Fitting a minibinder to a Streptomyces response regulator

How does a small helical protein hold on to a surface that mixes aromatic rings with both kinds of charge? It has to cover the rings without leaving buried polar groups short of partners. That is the problem posed by this site on a response regulator transcription factor from Streptomyces.

Target sequence: MVEKIEIGAIDDDTMFLQSATAWFRTESEIRITTPAATVSAFLALSPPPGIVTLDLHLGDGSMPGDNVRRLTSAGPKVVVVTVLPETEWVWEVTEAGAEAYLKKPYGMEILGEAIRQVAAGDAPSISADQAFYLAMDDRPGRPYLYPREEEILRLVGDGLLHKDIAEIFNCAVSTVRTHLTNIRRKYSDVDRPFRRPTDYRDWARERDLDRRRLDPQGTIEPTDGTP

Starting binder, 90 residues: SEKLKREVDEAVNDLVESLGVPPKPIDQIVQPYYKHLQYLLEKYADASPEELIERYLGFSKQMKKKAKKLSKDFEKKLKEFDKEIVKIFS

All structures and outcomes here are computed predictions, untested by experiment. Each round makes one replacement in the parent, meaning the best design so far.

Round 1 tries V30→K in binder helix 2, where the valine rests against target Y146. With this replacement, the binder is predicted to grip the target far worse. No reliable pose emerges, probably because a long, charged side chain is a poor substitute for a compact hydrophobic one beside the ring.

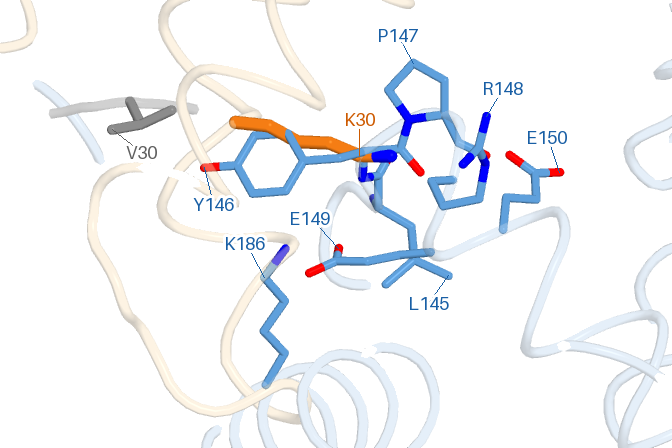
V30→K placed on the parent's pose near target Y146 and P147, with the old side chain gray, the new one orange and target residues blue. Throughout, dashed lines are the polar contacts of just the one model drawn; the text goes by what most predictions agree on, which may be fewer bonds.

Round 2 tests G20→N in the loop after binder helix 1, where the glycine backbone hydrogen-bonds to target N182. The binder bearing it underperforms the parent in the prediction. The asparagine only grazes target T178, and the pose shifts, costing the backbone bonds to target N182 and R185. The loop may have trouble accommodating a side chain here.

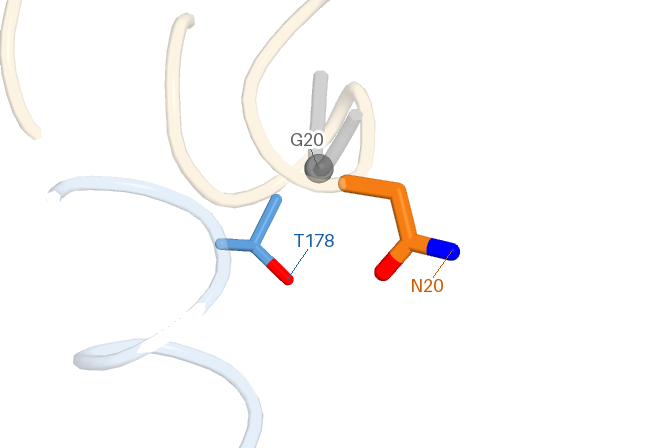
G20→N beside target T178.

Round 3 makes L52→K in binder helix 3, at a position with no steady target contact. Predicted binding stays about where it was. The lysine finds no partner either, and the parent is kept.

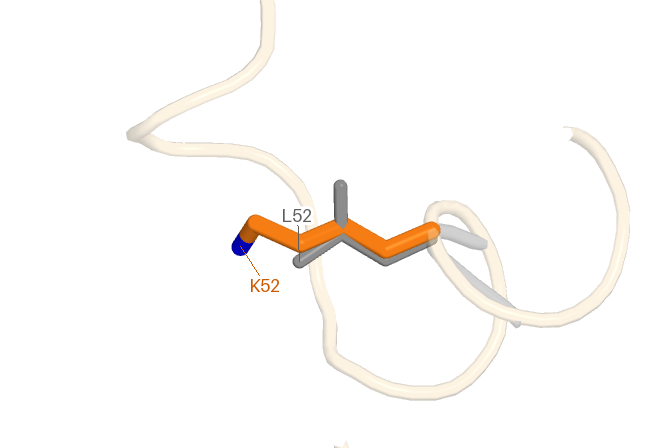
L52→K, with no target residue close enough to draw.

Round 4 shortens a helix 1 acid that has no regular partner on the target, E10→D. The modelled grip is about the same. The pose moves, but the aspartate likewise makes no lasting contact.

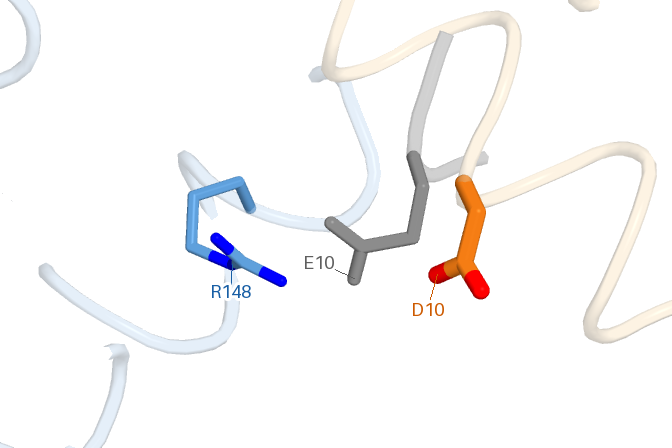
E10→D near target R148.

Round 5 is D27→W in binder helix 2. The aspartate lies against target Y146 and hydrogen-bonds to it through both backbone and side chain. The variant falls far below the parent in predicted binding, with no dependable pose. Tryptophan presumably cannot reproduce the carboxylate's polar contacts, and its bulk may add to the trouble.

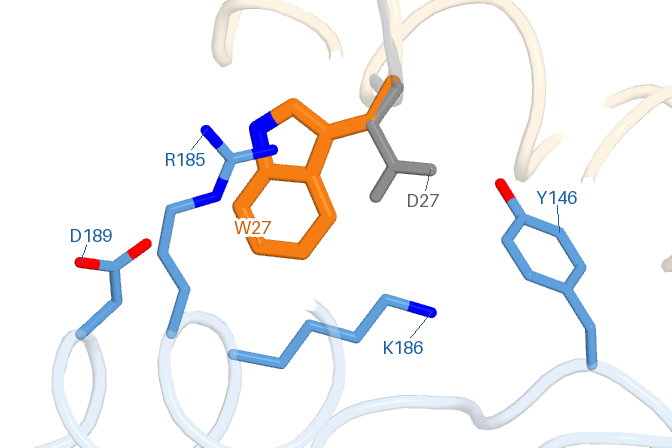
D27→W placed on the parent's pose by target Y146, R185, K186 and D189.

Round 6 returns to the glycine bonded to target N182, with G20→A. Here predicted binding gets worse. The alanine just brushes target T178, the bond to N182 goes, and binder V21 leaves target T181. Even a methyl group seems to disturb this loop.

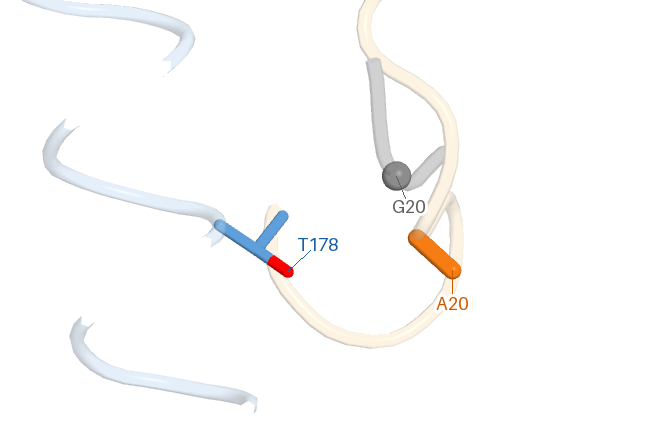
G20→A beside target T178.

Round 7 tries L70→Y in binder helix 3, where the leucine does not engage the target. This binder is expected to grip about as well as the parent. The tyrosine also stays out of the interface.

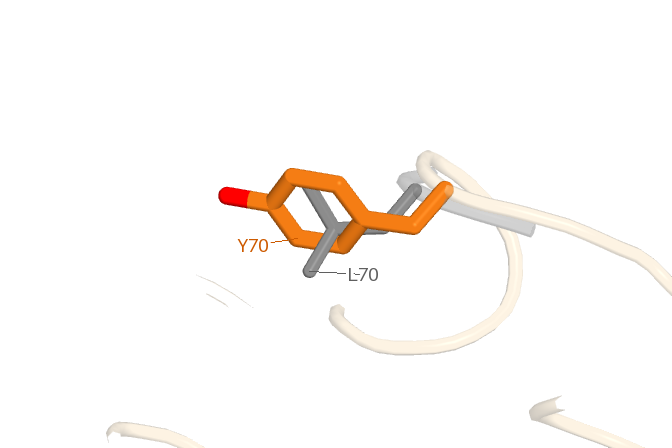
L70→Y, with no target residue in drawing range.

Round 8 puts G20→S at the loop position that bonds to target N182. The resulting binder does worse than the parent in the model. Serine makes no steady contact, and binder V21 and P22 lose target T181 and R185, respectively. All three substitutes displace V21 from T181, suggesting that the loop needs either glycine's small size or its unusual backbone freedom.

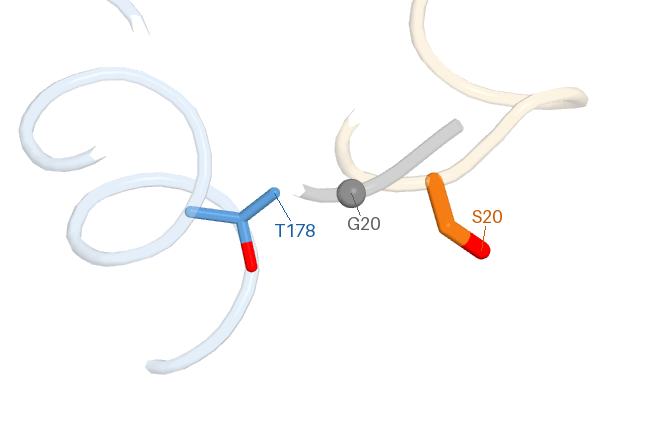
G20→S near target T178.

Round 9 makes K66→R in binder helix 3, where the lysine forms a salt bridge with target D129. Computed binding is essentially unchanged. The arginine keeps the charge but only skims D129, so the bridge may be worth little.

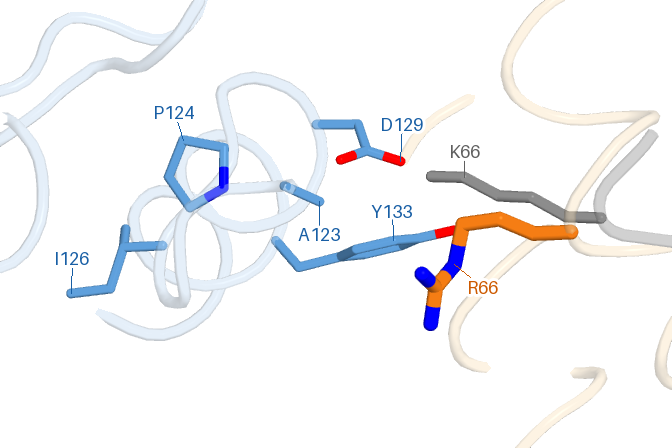
K66→R among target A123, P124, I126, D129 and Y133.

Round 10 reverses the charge facing target D129 with K66→E. The predicted grip is again about the same. The glutamate has no steady contact, which supports the idea that this salt bridge is dispensable.

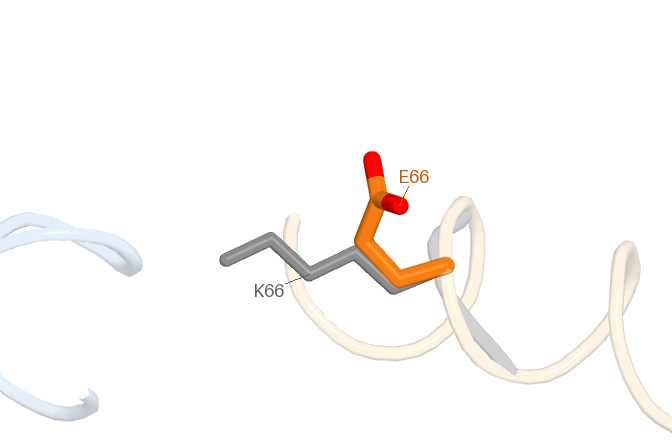
K66→E, with no target residue near enough to show.

Round 11 is D9→N in binder helix 1, where the aspartate sits against target P147. The variant is predicted to perform like the parent. Asparagine keeps that contact, so shape probably matters more than charge here. The starting design is still the parent.

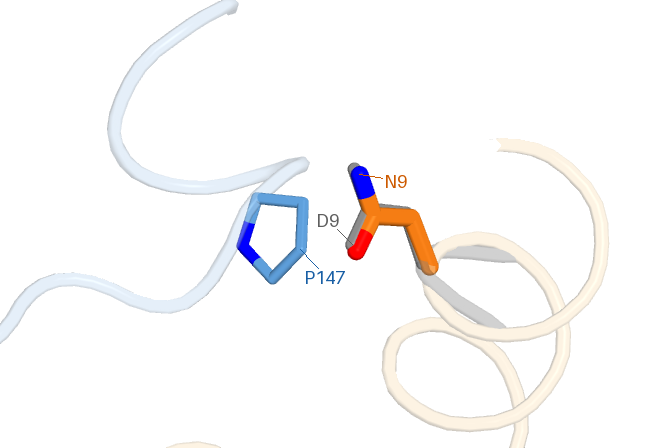
D9→N against target P147.

Round 12 tests P22→F in the binder loop, where the proline backbone hydrogen-bonds to target R185. This time predicted binding gets better. The phenylalanine keeps that bond, adds a backbone bond to target N182 and lies against that residue. The pose adjusts, with binder D27 gaining a salt bridge to target R185 while binder K24 loses its bridge to target D189. Removing proline frees a backbone NH, which could explain the new hydrogen bond, though the ring may help too. This design becomes the parent.

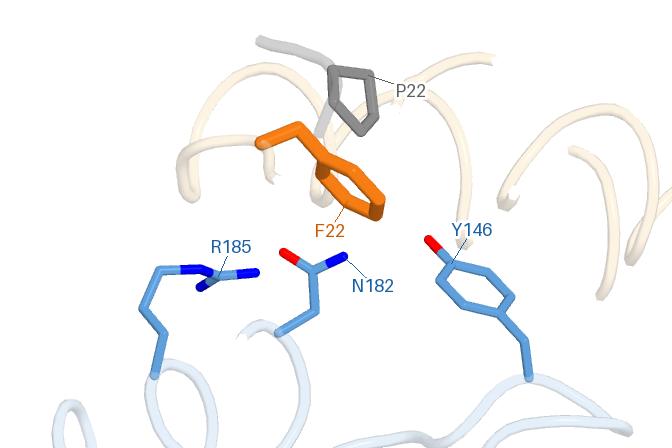
P22→F with target Y146, N182 and R185.

Round 13 removes a hydroxyl in binder helix 2 with Y34→F. The tyrosine contacts target Y144 and P147. Without the hydroxyl, the binder grips about the same in the model. Phenylalanine covers both residues as well, so the ring appears sufficient. The parent stays.

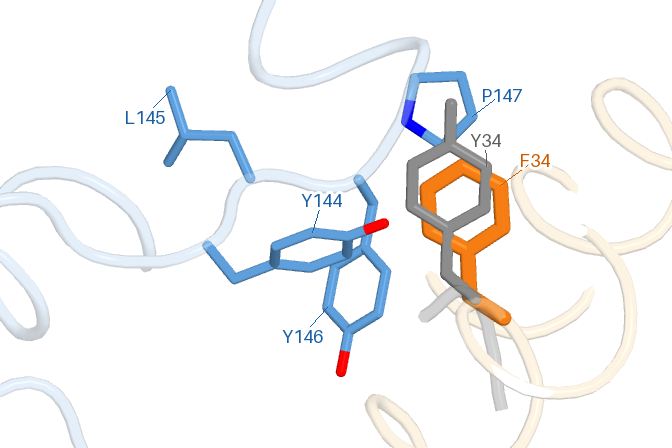
Y34→F beside target Y144, L145, Y146 and P147.

Round 14 makes E17→K in binder helix 1. The glutamate forms a salt bridge with target R148, hydrogen-bonds to target H179 and lies against both H179 and T175. The binder bearing this replacement is predicted to underperform the parent by a wide margin. Lysine retains only the T175 contact, and binder D27 loses its bridge to target R185. Putting a positive charge beside R148 likely turns attraction into repulsion.

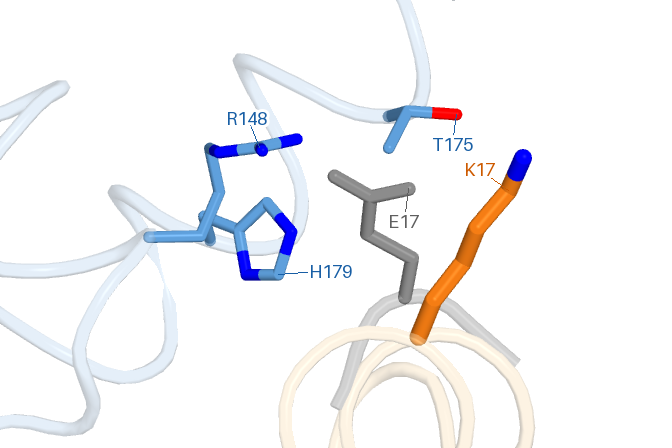
E17→K near target R148, T175 and H179.

Round 15 tries D27→S. In the current parent, this aspartate bridges to target R185 and K186 as well as bonding to target Y146. Predicted binding gets far worse, and no trustworthy pose is found. Since small serine fares as badly as large tryptophan did, the missing carboxylate is the likeliest common cause.

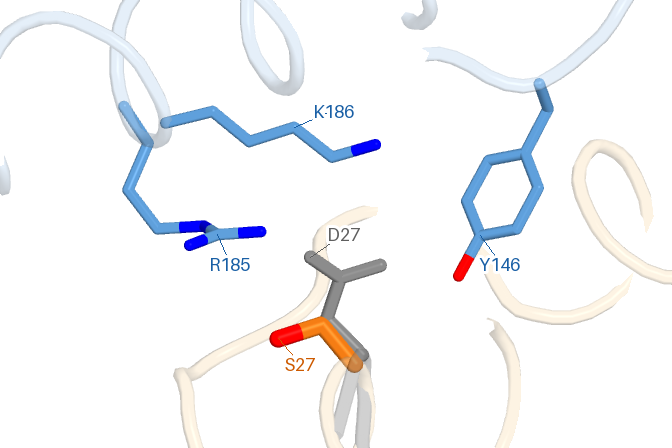
D27→S placed on the parent's pose by target Y146, R185 and K186.

Round 16 is P25→E near the start of binder helix 2, where the proline has no steady target contact. With it, the binder is predicted to grip better. The glutamate has no direct partner either, but the pose shifts: binder V12 reaches target Y146, binder K35 meets target W91, and binder H36 hydrogen-bonds to target E95. The effect looks indirect, and the contacts do not reveal its cause. This becomes the parent, carrying P22→F along.

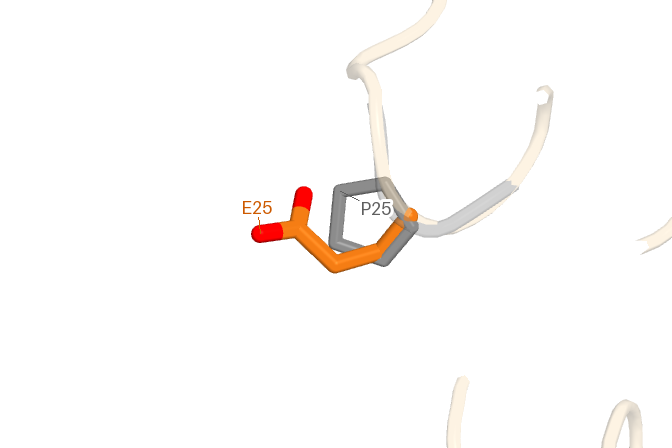
P25→E, with no target residue close enough to draw.

Round 17 tests P32→A in binder helix 2, where the proline leans on target W91. The variant underperforms the parent in the prediction. Alanine gives up W91 and only brushes target A131, F132 and A135, while binder H36 loses target E95. The proline ring probably supplies both a surface for the tryptophan and a helix shape that positions its neighbours.

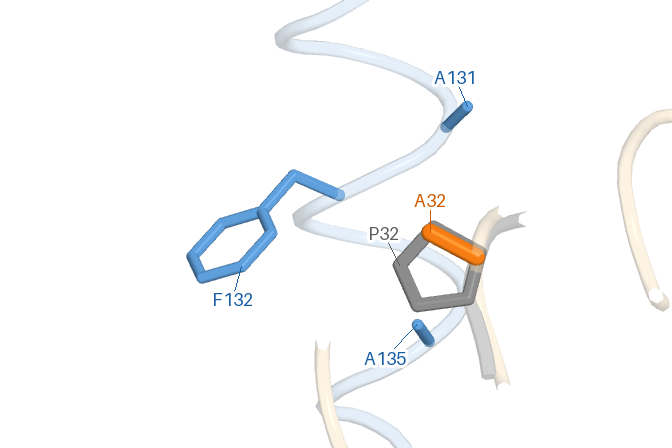
P32→A near target A131, F132 and A135.

Round 18 makes R55→Q in binder helix 3, where the arginine forms salt bridges with target E92 and E95. Computed binding gets worse. Glutamine makes no steady contact, and binder H36 comes away from target W91 and E95. A shorter, neutral side chain apparently cannot hold this acidic patch.

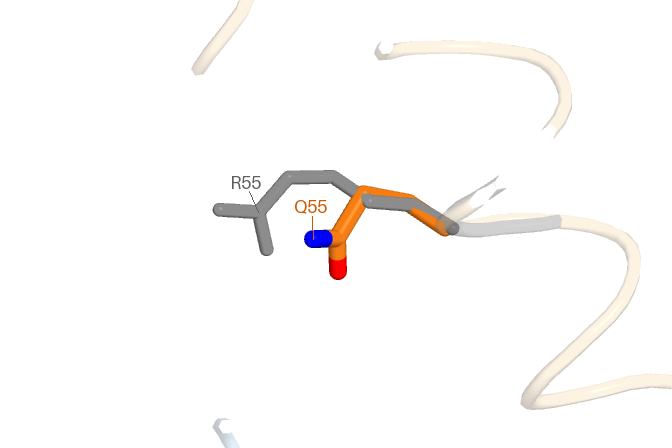
R55→Q, with no target residue in drawing range.

The best design overall is the one from round 16, carrying P22→F and P25→E. It is predicted to bind far better than the start, with a confidently modelled interface.

Final binder: SEKLKREVDEAVNDLVESLGVFPKEIDQIVQPYYKHLQYLLEKYADASPEELIERYLGFSKQMKKKAKKLSKDFEKKLKEFDKEIVKIFS

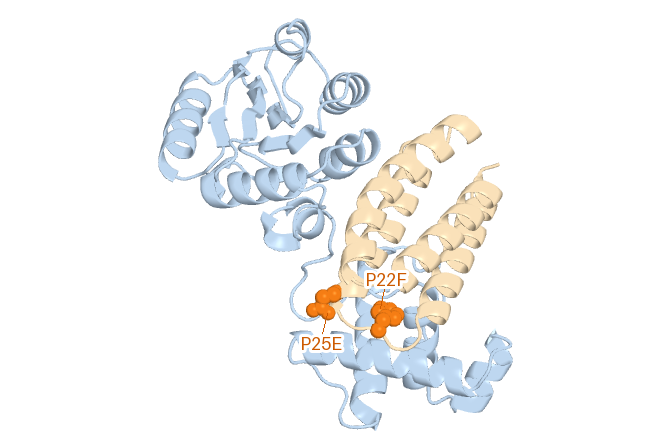
The whole final complex, with the target pale blue, the binder pale orange and the side chains that differ from the start as orange spheres.

So what does this target want? Around target Y146, the predictions favor a compact hydrophobic residue at binder position 30 and aspartate at 27, which also meets target R185 and K186. They favor an acid at binder 17, facing target R148 and H179. In the binder loop, they prefer glycine at 20 and phenylalanine over proline at 22, allowing backbone bonds to target N182 and R185. On the other side of the site, they favor binder P32 against target W91 and binder R55 across target E92 and E95. Glutamate is preferred to proline at binder 25, apparently indirectly, and either tyrosine or phenylalanine serves at 34.

The predictions argue against lysine at binder 17 or 30, a side chain at 20, and removing the acid at 27, the proline at 32 or the positive charge at 55. Binder positions 9, 10, 52, 66 and 70 tolerate the replacements tried, with no predicted gain.